Client: The target is a bacterial YkgJ family cysteine cluster protein: MTTPKTNTPKRLQFPGDERRNPWLPLLLEAYYWGDKGVYEGIKRRLKRGEKLACKKGCSSCCHTHSTIPVYPLEVVGIYWFADQKIHGEIRKKLSAKLLSHTSKGPCPFLIDGACSIHPMRPLACRHFNVFNKPCAEGEDPFFTRRRDVLTPIESYKEKALMKMLPFHGIKDKKIAKDTVRSGIINQQVKNLLEIDWKNLGIRLSLSVKLK

The starting minibinder is: NEETSEEQEELVRRFVRRMRSLGEEEAREFLRRVARALGLDPEAFEGMTPEQLEFYIEFLVLNFQSFAQRLKRLLD

In silico complex, binder last:
């Protein structure tokens, strides 16, 4: 059960890493605002009597989605997490999967039925939530029952995107808001499945440094 | 869309060759210039080693055409 949907999301923290990587706090703040929007959206649906179908360990969307939009800062976060936080057998499996990945699914970060980068999963993956019925095998509810798929709350989505813009040298709040609202930031979006993960796969296979 | 282009791979090779020709302080200065040219905030990377930043820049250039075009202008 993925409770505590009734609890306010917490901002994920990596204290030492955040000092060493000033881009990381930007991304974590973006994810915090994204998670707050998801929480509020879920809370509203539960108040209306719907049931959250997504549970910890579900990997249905990792198998069925053909497009996973990611921004450049999110790609940096995925690379960092995989390189610095994934060890042992999972690291070996992930390396092999990234080296053999094509431009199609399933998501190369799906390892042993779970997202290997779950703490740093993209905003798109955080936003995708399904209500009422669990996903059937091979089902993408976005196409089969869109009413059961969580609709993002625009104000939270806007704030999440704005938090990433200092990475792109946009620090003025008015300019950041205009940048998000114009949609120009979406010109930086790439499909995660179409990213060339070969260099990360090689990095994971060669790096065995202990701390 | 294609995974990576031959042009993007060549740009990365040019970038790496330039990095290998520089001492540590020169490499840090060059990386700050590269970050600005790519439209990135150099302060977002100040805590990184040059090796880490070099790799992130390579990864971004290989996968995002907008960064590749900007790096090309800097290196040309």
């Amino acid at each position: 059960m993925t409770t505590p949907k009734t609890n306010t999301p917490k901002r994920l923290q990596f204290p030492g890493d955040e000092r060493r990587n000033p881009w990381l706090p930007l991304l974590l703040e973006a994810y915090y605002w994204g998670d707050k929007g998801v929480y509020e959206g879920i809370k509203r649906r539960l108040k209306r009597g719907e049931k959250l179908a997504c549970k910890k360990g579900c990997s249905s969307c990792c198998h069925t989605h053909s497009t996973i939009p990611v921004y450049p800062l999110e790609v940096v976060g995925i690379y960092w997490f995989a390189d610095q936080k994934i060890h042992g057998e999972i690291r070996k499996k992930l390396s092999a999967k990234l080296l053999s990945h094509t431009s199609k699914g399933p998501c190369p970060f799906l390892i042993d039925g779970a997202c290997s980068i779950h703490p740093m999963r993209p905003l798109a993956c955080r936003h995708f939530n399904v209500f009422n019925k669990p996903c059937a095998e091979g089902e993408d509810p976005f196409f089969t029952r869109r009413r059961d798929v969580l609709t993002p709350i625009e104000s939270y989505k806007e704030k999440a995107l704005m938090k990433m813009l200092p990475f792109h040298g946009i620090k003025d709040k008015k300019i950041a808001k205009d940048t998000v609202r114009s949609g120009i930031i979406n010109q930086q979006v790439k499909n995660l499945l179409e990213i060339d993960w070969k260099n990360l796969g090689i990095r994971l296979s060669l790096s065995v440094k202990l701390k | 869309n294609e995974e990576t282009s031959e042009e993007q791979e060549e740009l990365v090779r040019r970038f790496v060759r330039r990095m290998r020709s520089l001492g540590e302080e020169e490499a840090r200065e060059f990386l700050r210039r590269v970050a600005r040219a790519l439209g990135l905030d150099p302060e977002a990377f100040e805590g990184m080693t040059p090796e880490q930043l070099e790799f992130y820049i390579e990864f971004l250039v290989l996968n995002f055409q907008s960064f590749a075009q900007r790096l090309k202008r800097l290196l040309d």

Where do they meet?

Consultant: A binder loop lies against the target's Trp23, Phe167 and Lys171. The binder's third helix and the residues just beyond it cover target Pro72, Val75, Val76, Tyr79 and the stretch around Ile195. All structures and binding outcomes here are computed, not measured.

Client: Each step alters the current lead, the best binder so far. Phe45 rests on target Trp23 and Phe167. Does Phe45 to Val affect predicted binding at all?

Consultant: Yes, it weakens it in the predictions. Valine keeps no steady target contact, probably for lack of reach, and binder Leu60 loses target Val76.

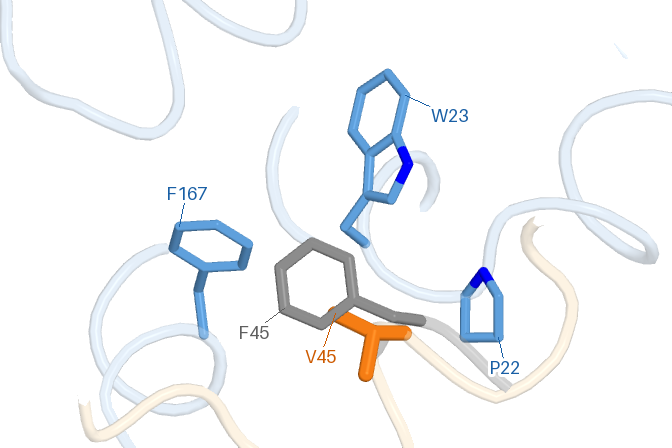
Phe45 to Val, with the old side chain gray, the new one orange, and target Pro22, Trp23 and Phe167 blue. In every panel, a dashed line is a polar contact in that particular model; only those that persist from model to model count as bonds in the text.

Client: Phe64 sits against target Pro72, Val75 and Lys190. True or false: Phe64 to Arg strengthens predicted binding.

Consultant: False; modelled binding gets far weaker. No reliable arrangement of the complex emerges. A positive charge probably suits neither the nonpolar patch nor the lysine.

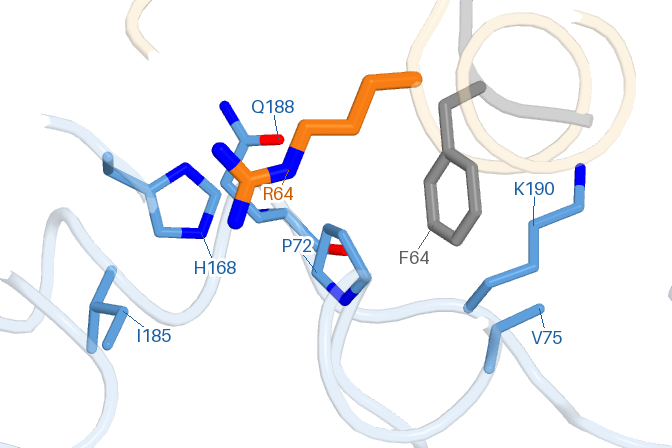
Phe64 to Arg, overlaid on the earlier pose, near target Pro72, Val75 and Lys190.

Client: Asn63 hydrogen-bonds to the backbone of target Asp196. Does Asn63 to Asp reduce predicted affinity?

Consultant: Yes, computed affinity decreases, and the binder's placement is uncertain. Aspartate lacks the amide's hydrogen-bond donor and may repel Asp196.

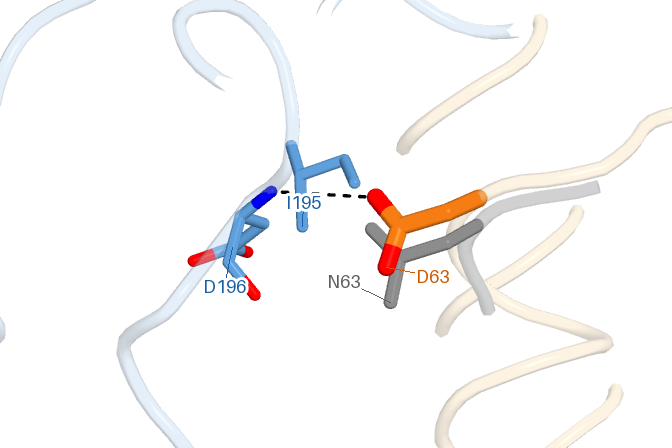
Asn63 to Asp beside target Ile195 and Asp196.

Client: Tyr56, in the third helix, leans on target Tyr79. How does the Tyr56 to Trp variant compare with the current lead?

Consultant: It is predicted to bind much more weakly, with no dependable fit. The larger ring may be too bulky here.

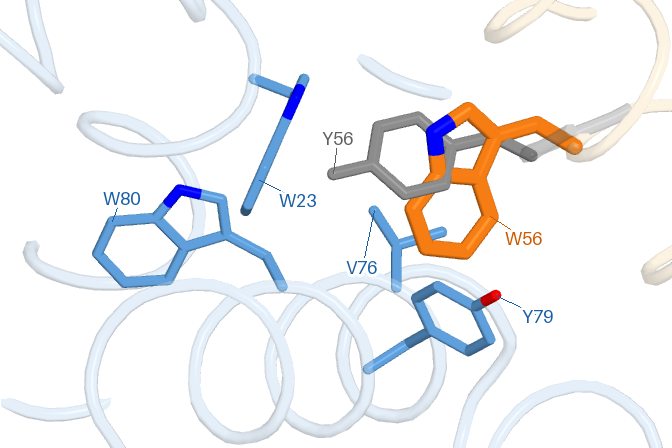
Tyr56 to Trp among target Trp23, Val76, Tyr79 and Trp80.

Client: Is Phe45 to Asn, at the contact with target Trp23 and Phe167, expected to make a stronger or weaker binder?

Consultant: Far weaker, by prediction. The complex is poorly defined; a small polar amide is probably a bad partner for those aromatic rings.

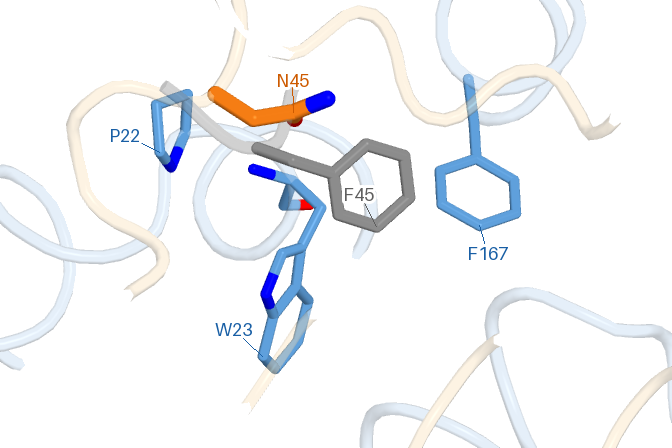
Phe45 to Asn, overlaid on the earlier pose, near target Trp23 and Phe167.

Client: Does Phe64 to Ser, replacing the ring on target Pro72, Val75 and Lys190, do anything?

Consultant: Yes, it greatly weakens predicted binding and leaves the docking unclear. Since serine and arginine both fare badly, losing the nonpolar ring is the likely common cause.

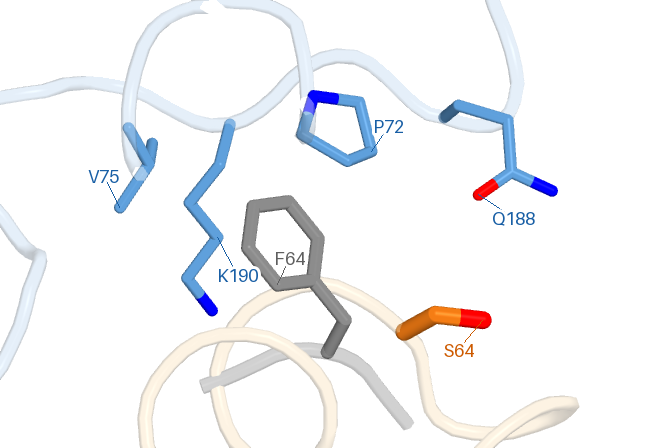
Phe64 to Ser, overlaid on the earlier pose, near target Pro72, Val75 and Lys190.

Client: True or false: Phe45 to Arg, again facing target Trp23 and Phe167, improves modelled binding.

Consultant: False; predicted binding gets weaker, with no trustworthy placement. Arginine has length, but apparently cannot stand in for a hydrophobic ring.

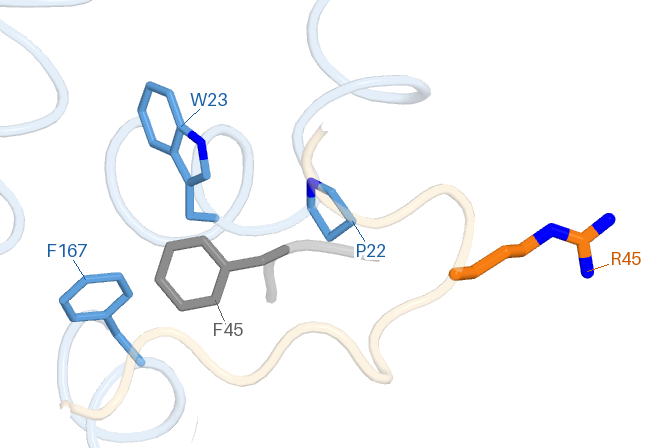
Phe45 to Arg, overlaid on the earlier pose, near target Trp23 and Phe167.

Client: In the loop, Gly39 grazes target Phe167, His168 and Gly169, while Met48 touches target Trp23. Does Gly39 to Asn with Met48 to Phe lower predicted affinity?

Consultant: Yes, it is expected to fall. The new contacts are uncertain. Lost glycine flexibility or a rigid ring at position 48 could be responsible.

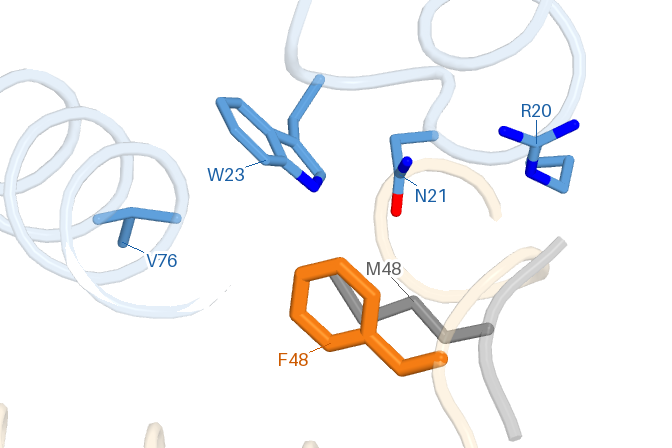
Met48 to Phe beside target Arg20, Asn21 and Trp23.

Client: Asn1 has no steady partner, while Phe45 has target Trp23 and Phe167. Describe how Asn1 to Gly with Phe45 to Glu compares with the current lead.

Consultant: It binds more weakly in the predictions, without a settled position. Charge against those rings is a plausible cause, though this step does not isolate it.

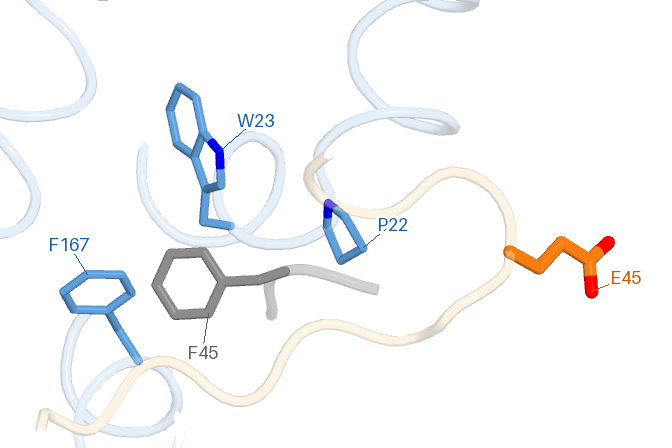
Phe45 to Glu, overlaid on the earlier pose, near target Trp23 and Phe167.

Client: Thr4, near the binder's amino terminus, only brushes target Asp196. Is Thr4 to Lys stronger or weaker in the predictions?

Consultant: Neither; computed binding is about on par, so it is not kept. Lysine finds no lasting contact, perhaps because this end is mobile.

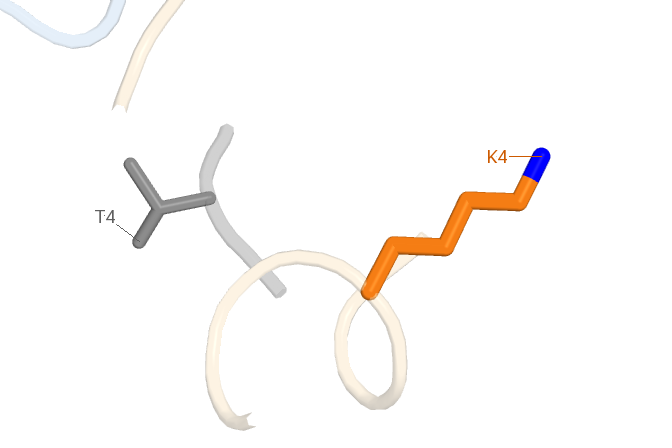
Thr4 to Lys, with the old binder overlaid on the new pose.

Client: Loop residue Asp41 makes a backbone hydrogen bond with target Phe167 and a salt bridge with target Lys171. Does Asp41 to Phe matter?

Consultant: Yes, it sharply weakens predicted binding, and no convincing complex forms. Phenylalanine cannot make the salt bridge and may disturb the backbone pairing.

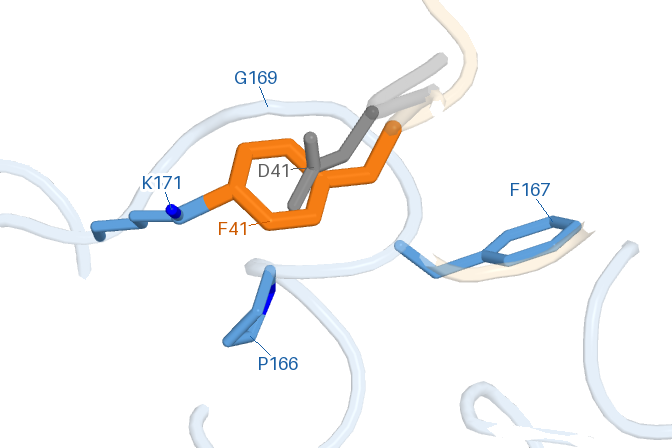
Asp41 to Phe beside target Phe167 and Lys171.

Client: Glu43 also pairs with target Lys171, and Met48 touches target Trp23. True or false: Glu43 to Asp with Met48 to Phe strengthens predicted binding.

Consultant: False; modelled binding is far weaker and the geometry unresolved. The shorter acid may miss the lysine, or the ring may crowd Trp23. Neither substitution is tested alone.

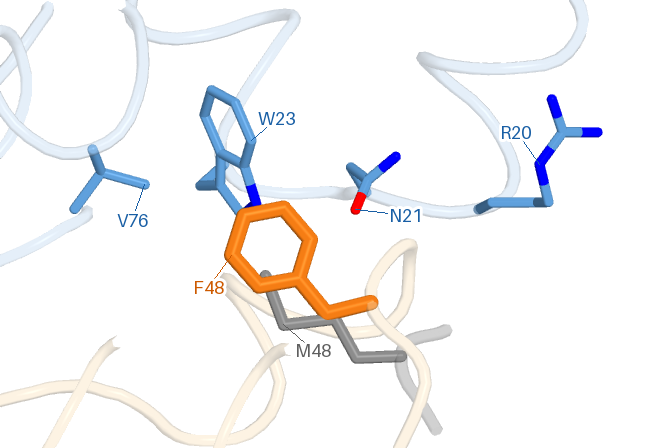
Met48 to Phe, overlaid on the earlier pose, near target Arg20, Asn21 and Trp23.

Client: Phe55, in the third helix, contacts target Tyr79 and Asn199; Phe45 contacts target Trp23 and Phe167. Does Phe45 to Asp with Phe55 to Val reduce predicted affinity?

Consultant: Yes, computed affinity drops steeply, with no clear docking. Other position 45 variants suggest that losing that ring contributes; valine's share is unknown.

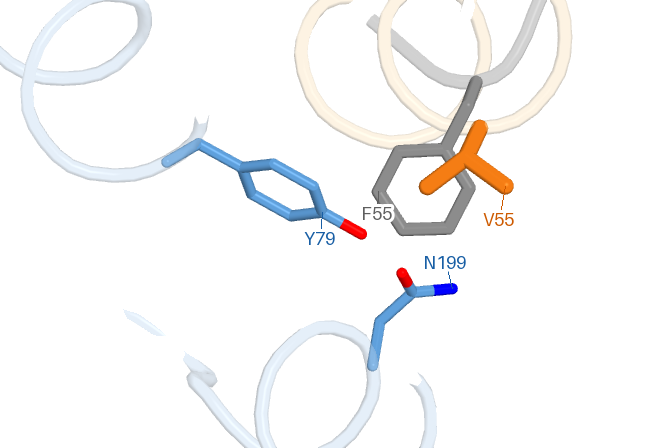
Phe55 to Val beside target Tyr79 and Asn199.

Client: How does Phe55 to Met, at that same contact with target Tyr79 and Asn199, compare with the current lead?

Consultant: It is predicted to bind much more tightly and becomes the current lead. Methionine lies against target Tyr79 and Arg203. Binder Asn63 gains a backbone hydrogen bond to target Lys190, while binder Met48 leaves target Trp23. A flexible, unbranched chain may fit here better than a ring.

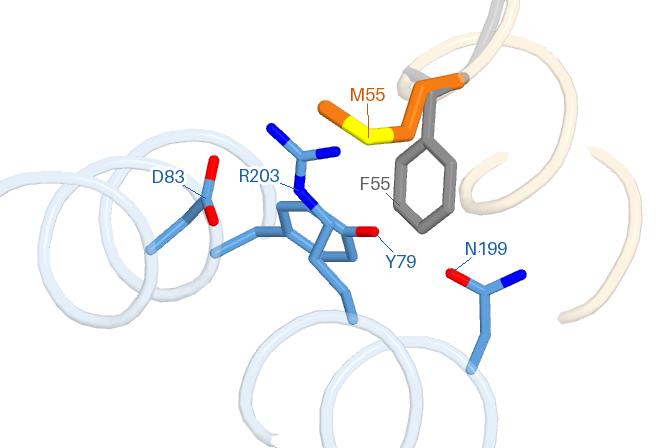
Phe55 to Met among target Tyr79, Asp83, Asn199 and Arg203.

Client: One helical turn along, Phe59 touches target Val75, Tyr79, Ile195 and Trp197. Is Phe59 to Ala predicted to be stronger or weaker?

Consultant: Stronger in the predictions, so it joins Met55 in the current lead. Alanine keeps only Tyr79, but binder Met48 and Tyr56 gain contact with target Trp23. Removing bulk may let the binder settle better elsewhere.

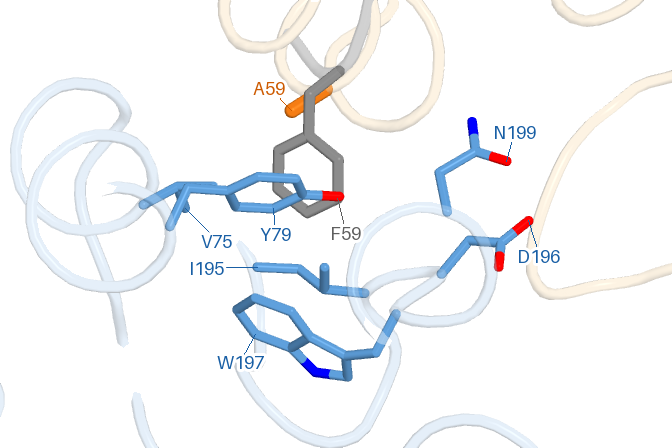
Phe59 to Ala among target Val75, Tyr79, Ile195 and Trp197.

Client: Leu31, in the second helix, has no steady target contact, and Met48 again touches target Trp23. Does Leu31 to Phe with Met48 to Ser change anything?

Consultant: Yes, predicted binding strengthens, and both are carried forward. Phe31 has no steady partner either. Ser48 hydrogen-bonds to target Asn21 and, through both backbone and side chain, to the backbone of target Arg20. Binder Tyr56 trades target Tyr79 and Trp80 for a hydrogen bond to Asn21, while binder Met55 reaches Trp80 and binder Glu58 reaches Tyr79. Serine plausibly suits this polar edge, but the credit belongs to the pair.

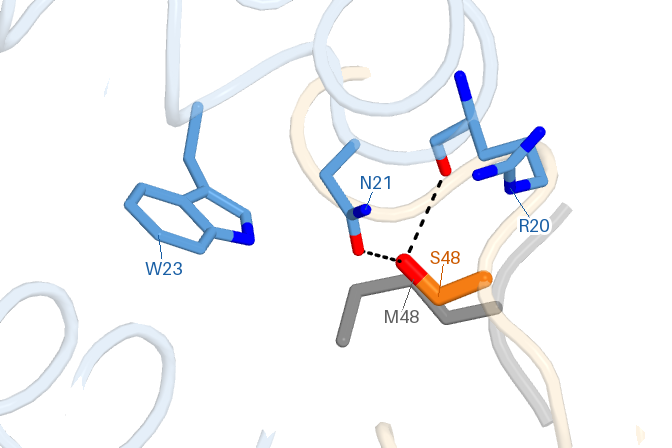
Met48 to Ser beside target Arg20, Asn21 and Trp23.

Client: Neither Glu3, near the terminus, nor Ser66, in the fourth helix, steadily touches the target. True or false: Glu3 to Leu with Ser66 to Pro strengthens predicted binding.

Consultant: False; modelled binding is essentially unchanged, and the current lead stays. Neither new residue engages the target, which probably explains it.

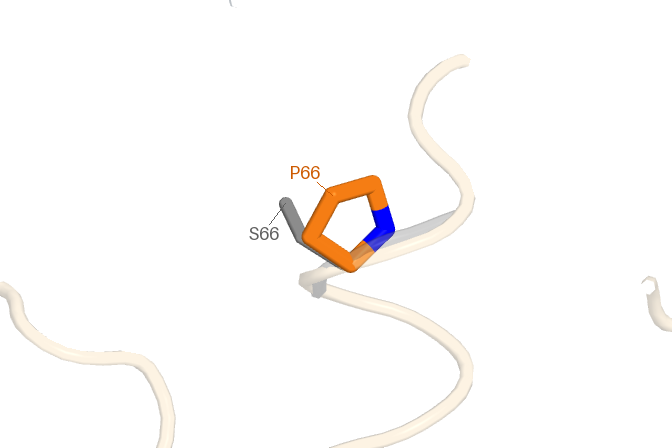
Ser66 to Pro in the binder.

Client: Glu9, in the first helix, hydrogen-bonds to target Asn199. Does Glu9 to Arg reduce predicted affinity?

Consultant: No, computed affinity seems steady, and Glu9 stays. Arginine forms a salt bridge with target Asp196, which binder Thr4 also engages. Binder Asn63 gains a hydrogen bond to target Tyr79, while binder Glu58 loses that ring. The gains and losses may cancel.

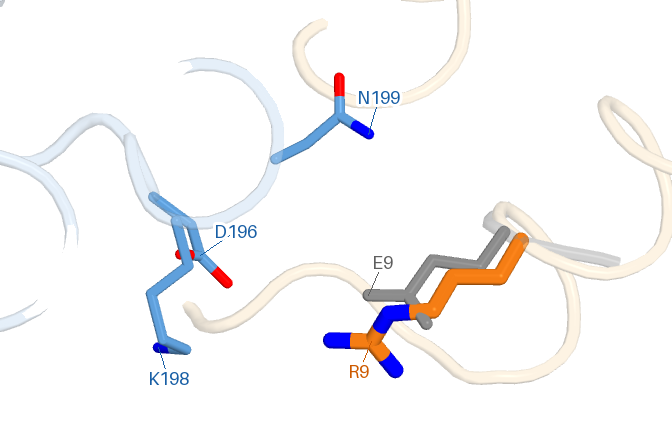
Glu9 to Arg beside target Asp196, Lys198 and Asn199.

Client: Which design ranks best overall?

Consultant: The one combining Leu31 to Phe, Met48 to Ser, Phe55 to Met and Phe59 to Ala. Its interface is confidently modelled, and its predicted binding is far better than the start's: NEETSEEQEELVRRFVRRMRSLGEEEAREFFRRVARALGLDPEAFEGSTPEQLEMYIEALVLNFQSFAQRLKRLLD

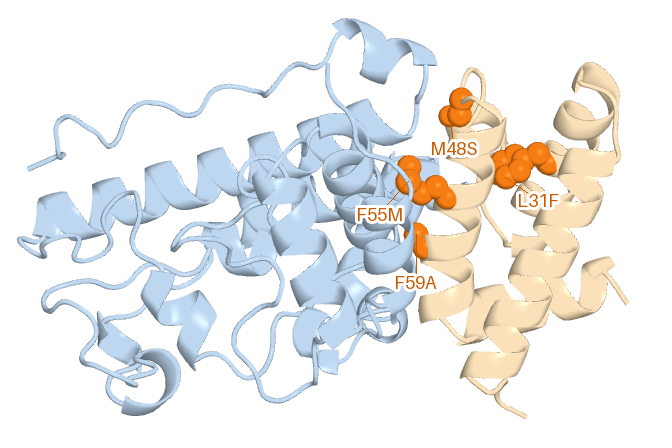
The final complex, with the target pale blue, the binder pale orange and side chains that differ from the start as orange spheres.

Client: What does this target want from a binder?

Consultant: The predictions favor two aromatic anchors: binder Phe45 against target Trp23 and Phe167, and binder Phe64 against target Pro72, Val75 and Lys190. In the binder's loop, they favor the acids Asp41 and Glu43 facing target Lys171. A small hydrogen-bonding Ser48 by target Arg20 and Asn21 also looks favorable, though it is only seen together with binder Phe31.

Along the binder's third helix, they favor flexible Met55 and small Ala59 against target Tyr79, with tyrosine at 56 and neutral asparagine at 63. They argue against small, polar or charged replacements for the anchors, phenylalanine at 41, tryptophan at 56, aspartate at 63 and, less certainly, phenylalanine at 48. A large hydrophobic ring appears to suit positions 45 and 64, while 55 and 59 do better with less bulk.